# Shaping a helical minibinder against a nuclear transport factor 2 family protein

An arginine stands out on this target's binding site: a long, positively charged side chain on a β-strand, directly after a greasy run of two valines and a leucine. The target is a nuclear transport factor 2 family protein from Desulfovibrionaceae, and the binder is a 72-residue minibinder. The structures here are computed, so read every effect on binding as a prediction too.

Target sequence: MSIELHAAIEGYFAAANAHDAEAMLRVFAPDARVVDERKDRCGHEAIRTWETETFVQYQPHHEPLSVEQVEDETVVMAQVSGNFTGSPVVLRFRFHLTGNVISRLEITTS

Starting binder: SERLREQAERLLEAARRNAPEVYEEALEYLEDNGIDLEDEDVEDEDLIDAGAYIFIALREHEREERRRRRRQ

The binder's helix 1 lies along target Q79 and the stretch from G86 to V90. Helix 3 covers target F84, V89, L91 and T109, with charged contacts to R92, E37 and R38. Each step is compared with the parent, meaning the best design so far. Substitutions are always in the binder.

## Step 1: D49T and A52P

On helix 3, D49 forms a salt bridge with target R92, and A52 rests against target T109. With both replaced, the design is far less likely to bind, by the model, and no reliable pose emerges. Threonine removes the charge and proline tends to break helices, so either could be responsible.

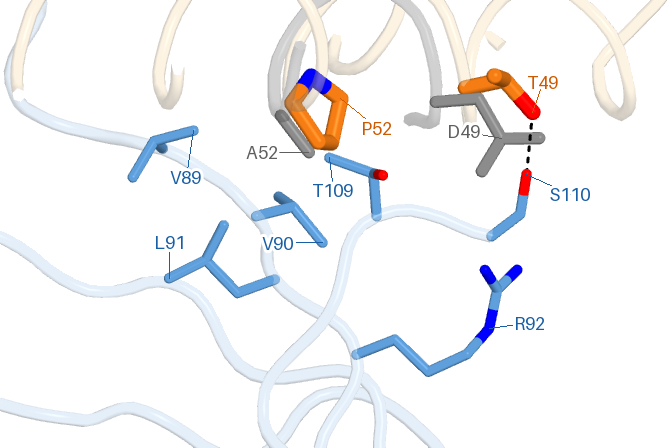
D49T and A52P near target R92 and T109, with old side chains in gray, new ones in orange and target residues in blue. These views use one predicted model apiece and draw its polar contacts as dashes; the text counts only contacts that most of the models share.

## Step 2: F55D and R59E

Also on helix 3, F55 nestles among target F84, V89 and L91, while R59 pairs with E37 and hydrogen bonds to Y58. Predicted affinity decreases sharply, and the binder cannot be placed with confidence. A carboxylate in a hydrophobic patch and another facing E37 are both plausible causes.

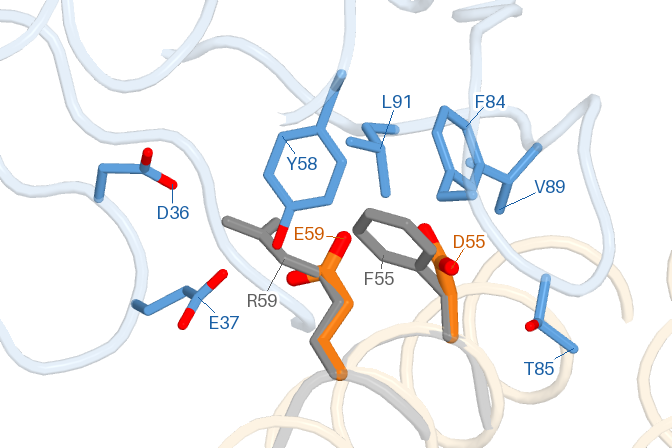
F55D and R59E, with the variant laid onto the earlier pose, near target E37, Y58, F84, V89 and L91.

## Step 3: R59H

This time R59, with its links to target E37 and Y58, changes alone. The modelled interaction gets weaker, and the pose is uncertain. Histidine is shorter and mostly neutral, so it probably cannot stand in for arginine's reach and charge.

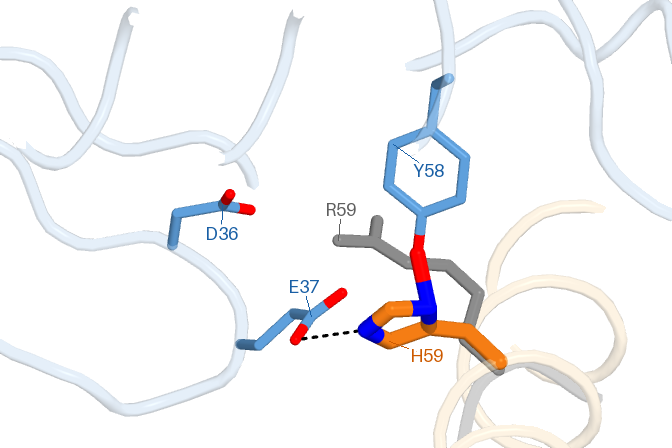
R59H beside target D36, E37 and Y58.

## Step 4: L11F

L11 on helix 1 lies against target G86 and V89. The modelled interface deteriorates badly, leaving no dependable pose. Glycine lets a neighbour come right up to the backbone, and a rigid ring may be too bulky for such a close fit.

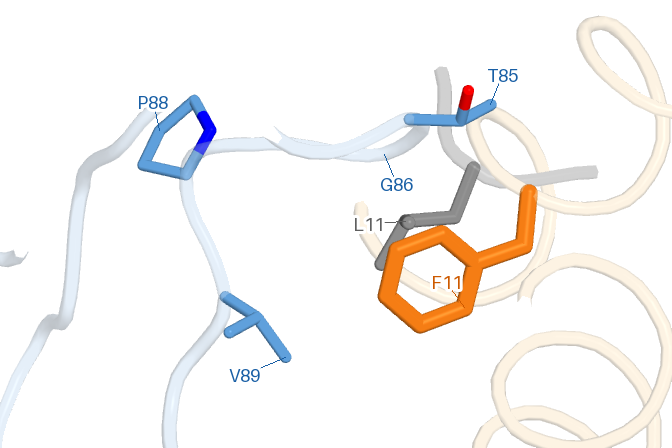
L11F next to target G86, P88 and V89.

## Step 5: L11Y

The same leucine, over target G86 and V89, becomes tyrosine. By the model, binding is much less likely, and again no pose is trustworthy. The added hydroxyl rescues nothing, which suggests that the ring itself is the problem.

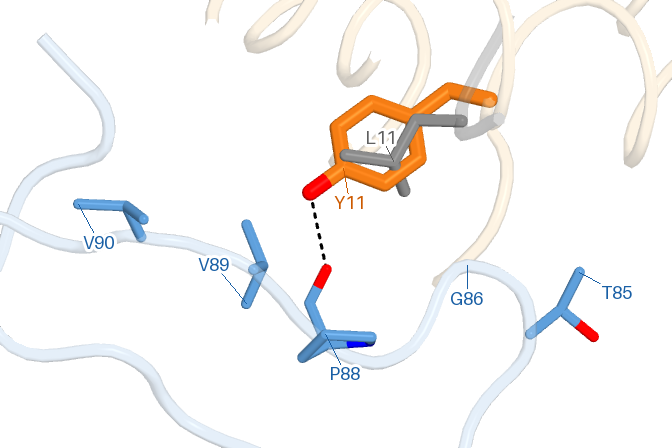
L11Y beside the target stretch from T85 to V90.

## Step 6: A52I and F55Y

A52 touches only target T109, and F55 sits on F84, V89 and L91. Predicted affinity increases, and this variant becomes the parent.

I52 reaches target L91, R92, T108 and T109, while Y55 keeps the old ring's partners. Binder D49 gains hydrogen bonds to target S110, although I48 loses V90 and I56 shifts from T109 to R38. Filling the space left by alanine is an attractive explanation, but the two substitutions arrive together and neither can take sole credit.

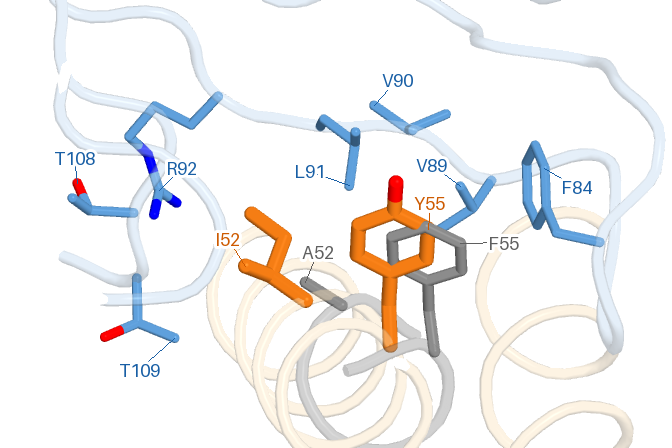
A52I and F55Y against target F84, V89, L91, R92, T108 and T109.

## Step 7: E60K

E60 on helix 3 makes a salt bridge with target R38. Reversing the charge leaves predicted affinity essentially unchanged, and the parent stays. K60 has no lasting target contact, and binder D49 lets go of T109 and S110. The bridge is probably exposed to water and worth little.

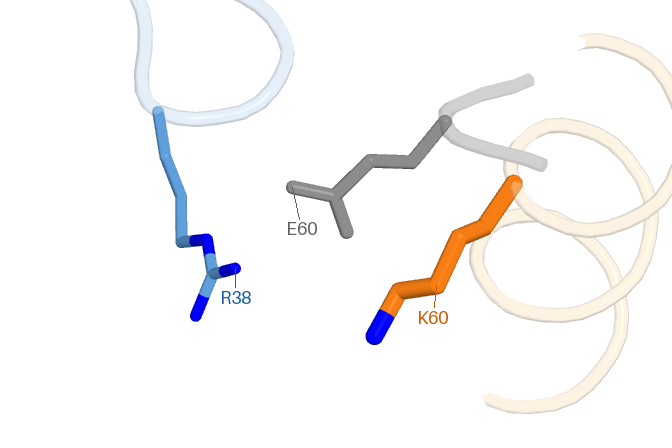
E60K near target R38.

## Step 8: I52L

I52 contacts target L91, R92, T108 and T109. With its isomer in place, the modelled interaction gets much weaker and no convincing pose remains. Leucine branches one carbon further from the backbone, so shape seems to matter here as well as hydrophobicity.

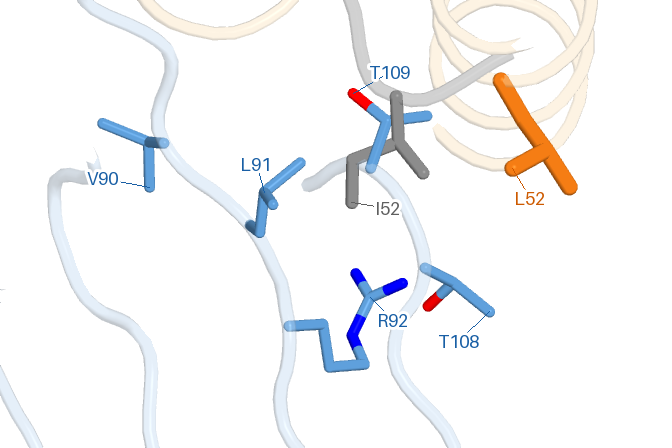
I52L among target L91, R92, T108 and T109.

## Step 9: Q7I

In the parent, Q7 on helix 1 lies on target V89 and V90 and hydrogen bonds to the V90 backbone. The modelled interface improves, so I7 is carried forward.

Isoleucine settles against target Q79, P88 and V89. Binder R3 gains a salt bridge with E63, N18 meets T85 and I48 regains V90, while R10 loses hydrogen bonds to the G86 and P88 backbone. Nonpolar packing, perhaps with a small shift of the helix, appears to outweigh the lost polar contacts.

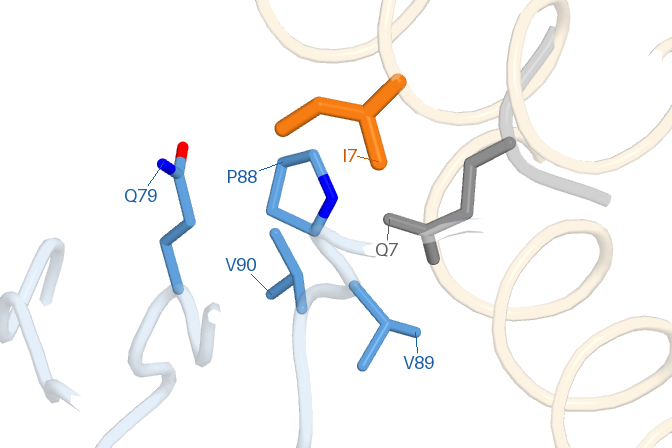
Q7I against target Q79, P88, V89 and V90.

## Step 10: E45D

E45 on helix 3 only grazes target R92. The shortened version is more likely to bind, by the model, and becomes the parent. D45 forms a salt bridge with R92, which loses its contact with binder I52. The charge is the same, so the gain probably comes from a less flexible side chain holding its carboxylate in the right place.

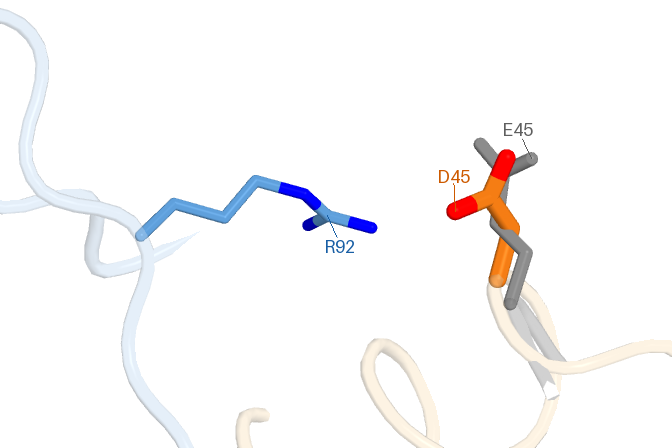
E45D beside target R92.

## Step 11: R10T

By now R10 on helix 1 just brushes target S87 and P88. Predicted affinity decreases steeply. T10 makes only faint contact with G86, and the contacts do not explain so large a drop. Threonine's lower helix propensity or the lost positive charge might contribute.

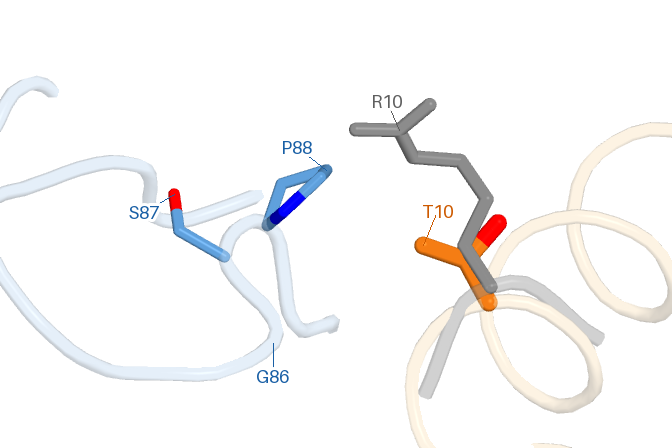
R10T near target G86, S87 and P88.

## Step 12: I56L

I56 on helix 3 leans on target T109. The modelled interaction is about as strong as before, and the parent is kept. L56 skims T108, and binder I52 loses T109. This position seems less particular about branching than position 52.

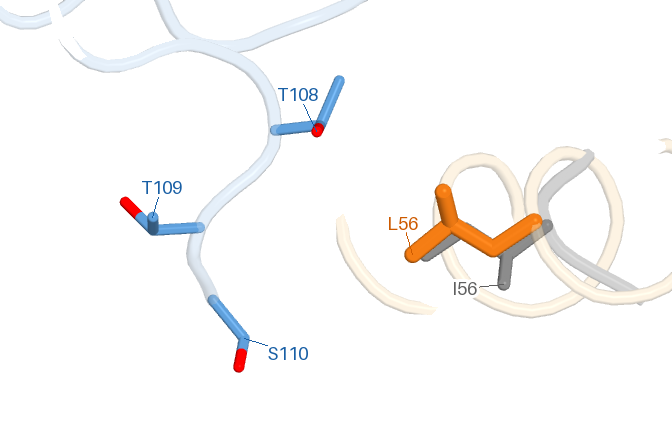
I56L beside target T108, T109 and S110.

## Step 13: I7Q and Y53F

I7 sits against target Q79, P88 and V89, whereas Y53 on helix 3 has no consistent target contact. The modelled interface deteriorates markedly.

Q7 recovers its hydrogen bond to the V90 backbone, and F53 lightly touches T109. Binder R10 regains its backbone hydrogen bonds, but the R3–E63 and D45–R92 salt bridges go, as does the contact of N18 with T85. Much of this reverses step 9, pointing to position 7, though Y53F may contribute.

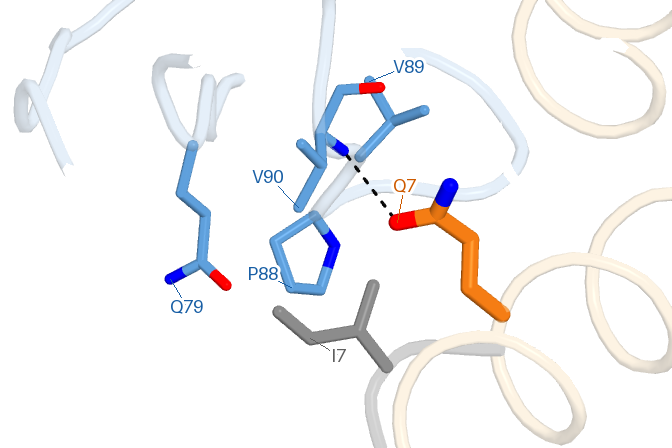
I7Q near target Q79, P88, V89 and V90.

## Step 14: I52T

In the current parent, I52 rests on target L91 and T109. The modelled interaction gets weaker. T52 keeps L91 and trades T109 for T108, and binder I7 loses Q79. Threonine branches like isoleucine but is smaller and polar, so the position probably needs nonpolar bulk as well as that shape.

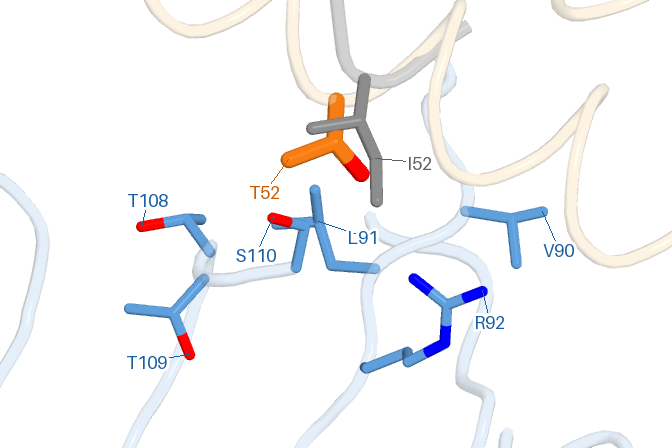
I52T near target L91, T108 and T109.

## Step 15: I7Q and V42A

I7, against target Q79, P88 and V89, again reverts, this time alongside V42, a loop residue with no stable target contact. The model makes this design far less likely to bind.

A42 also stays clear of the target. Q7 returns to the V90 backbone, while binder R3 loses E63, L11 loses V89 and N18 loses T85. The repeated pattern implicates glutamine, although an effect of V42A on the fold cannot be excluded.

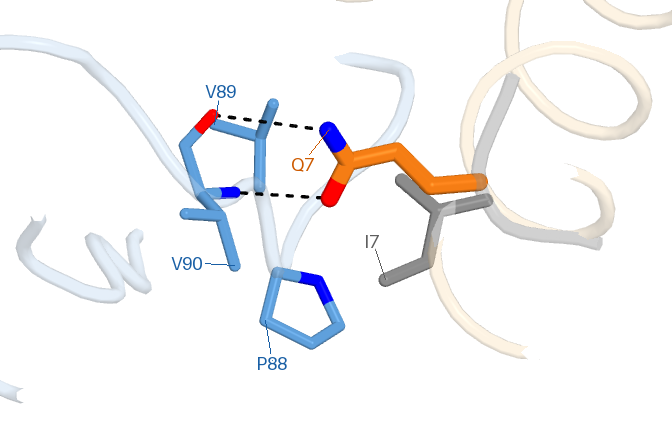
I7Q, with the old binder laid onto the new pose, beside target P88, V89 and V90.

## Step 16: E62S

E62 on helix 3 hydrogen bonds to target T85. A large decrease in predicted affinity follows. S62 hardly reaches T85, binder I52 and I56 both lose T109, and R59 loses Y58. Serine is probably too short to keep a bond that helps seat the helix.

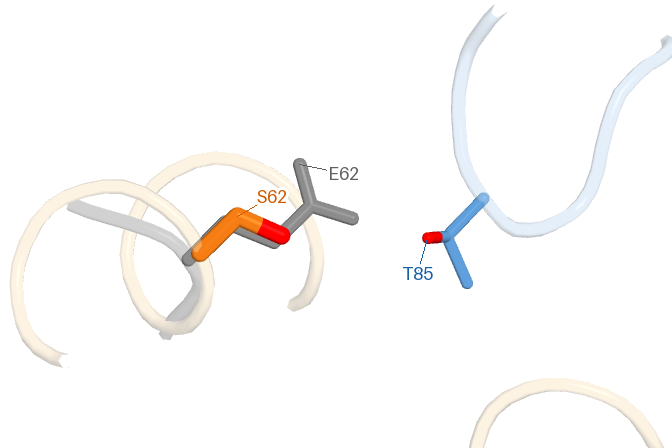
E62S beside target T85.

## Step 17: I52L and R66I

I52 contacts target L91 and T109, and R66, late in helix 3, has only a glancing contact with Q57. The modelled interface deteriorates substantially. L52 retains just L91, I66 finds no steady partner, and binder R3 and N18 lose Q79 and T85. Step 8 makes leucine the likelier cause, but R66I is never tested alone.

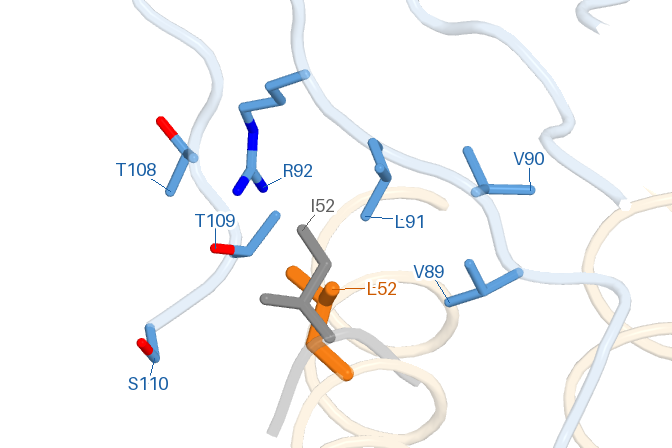
I52L near target L91, R92, T108 and T109.

## Step 18: L11F and R59H

L11 still lies on target G86 and V89, and R59 now rests against Y58. Together these substitutions make the modelled interaction far weaker, with no credible pose. Each was unfavorable alone in the starting design, and the improvements since then apparently cannot compensate for the pair.

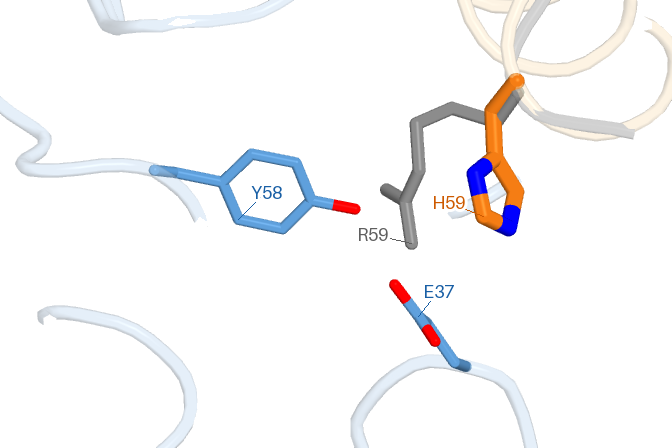
R59H, with the variant laid onto the earlier pose, near target E37 and Y58.

## The final design

The best design is the one from step 10, carrying Q7I, E45D, A52I and F55Y. It is far more likely to bind than the start, by the model, and its interface is predicted with confidence.

Final binder: SERLREIAERLLEAARRNAPEVYEEALEYLEDNGIDLEDEDVEDDDLIDAGIYIYIALREHEREERRRRRRQ

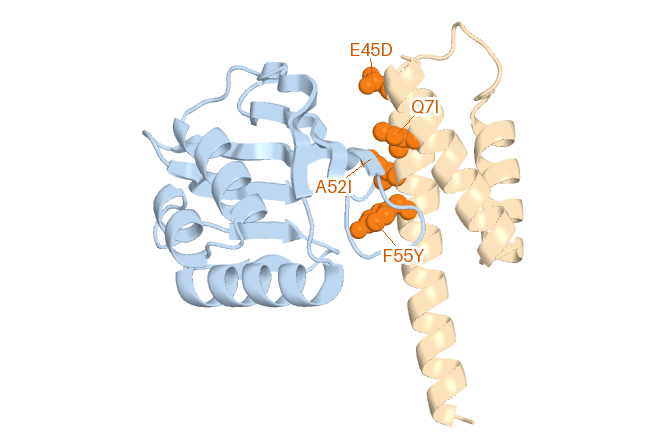
The whole final complex, with the target in pale blue, the binder in pale orange and side chains that differ from the start as orange spheres.

## What this target wants

The predictions favor a closely fitted hydrophobic center. On helix 1, that means isoleucine at binder position 7, against target Q79, P88 and V89, and leucine at 11, over G86 and V89. On helix 3, it means isoleucine at 52, against target L91 and T109, and an aromatic ring at 55, on F84, V89 and L91. Binder L4 and I48 add contact with target V90, though neither is varied here.

Around that center, the model prefers aspartate at binder position 45, joining D49 at target R92, and glutamate at 62, reaching target T85. It also favors keeping arginine at 59, beside target Y58, and at 10, despite that residue's sparse contacts. Position 56 accepts leucine and position 60 accepts lysine with little predicted change.

The substitutions to avoid, by these predictions, are aromatic rings at 11, leucine or threonine at 52, glutamine at 7, threonine at 10, histidine at 59 and serine at 62. Proline at 52 and acids at 55 or 59 also look unfavorable, although they appear only in paired substitutions.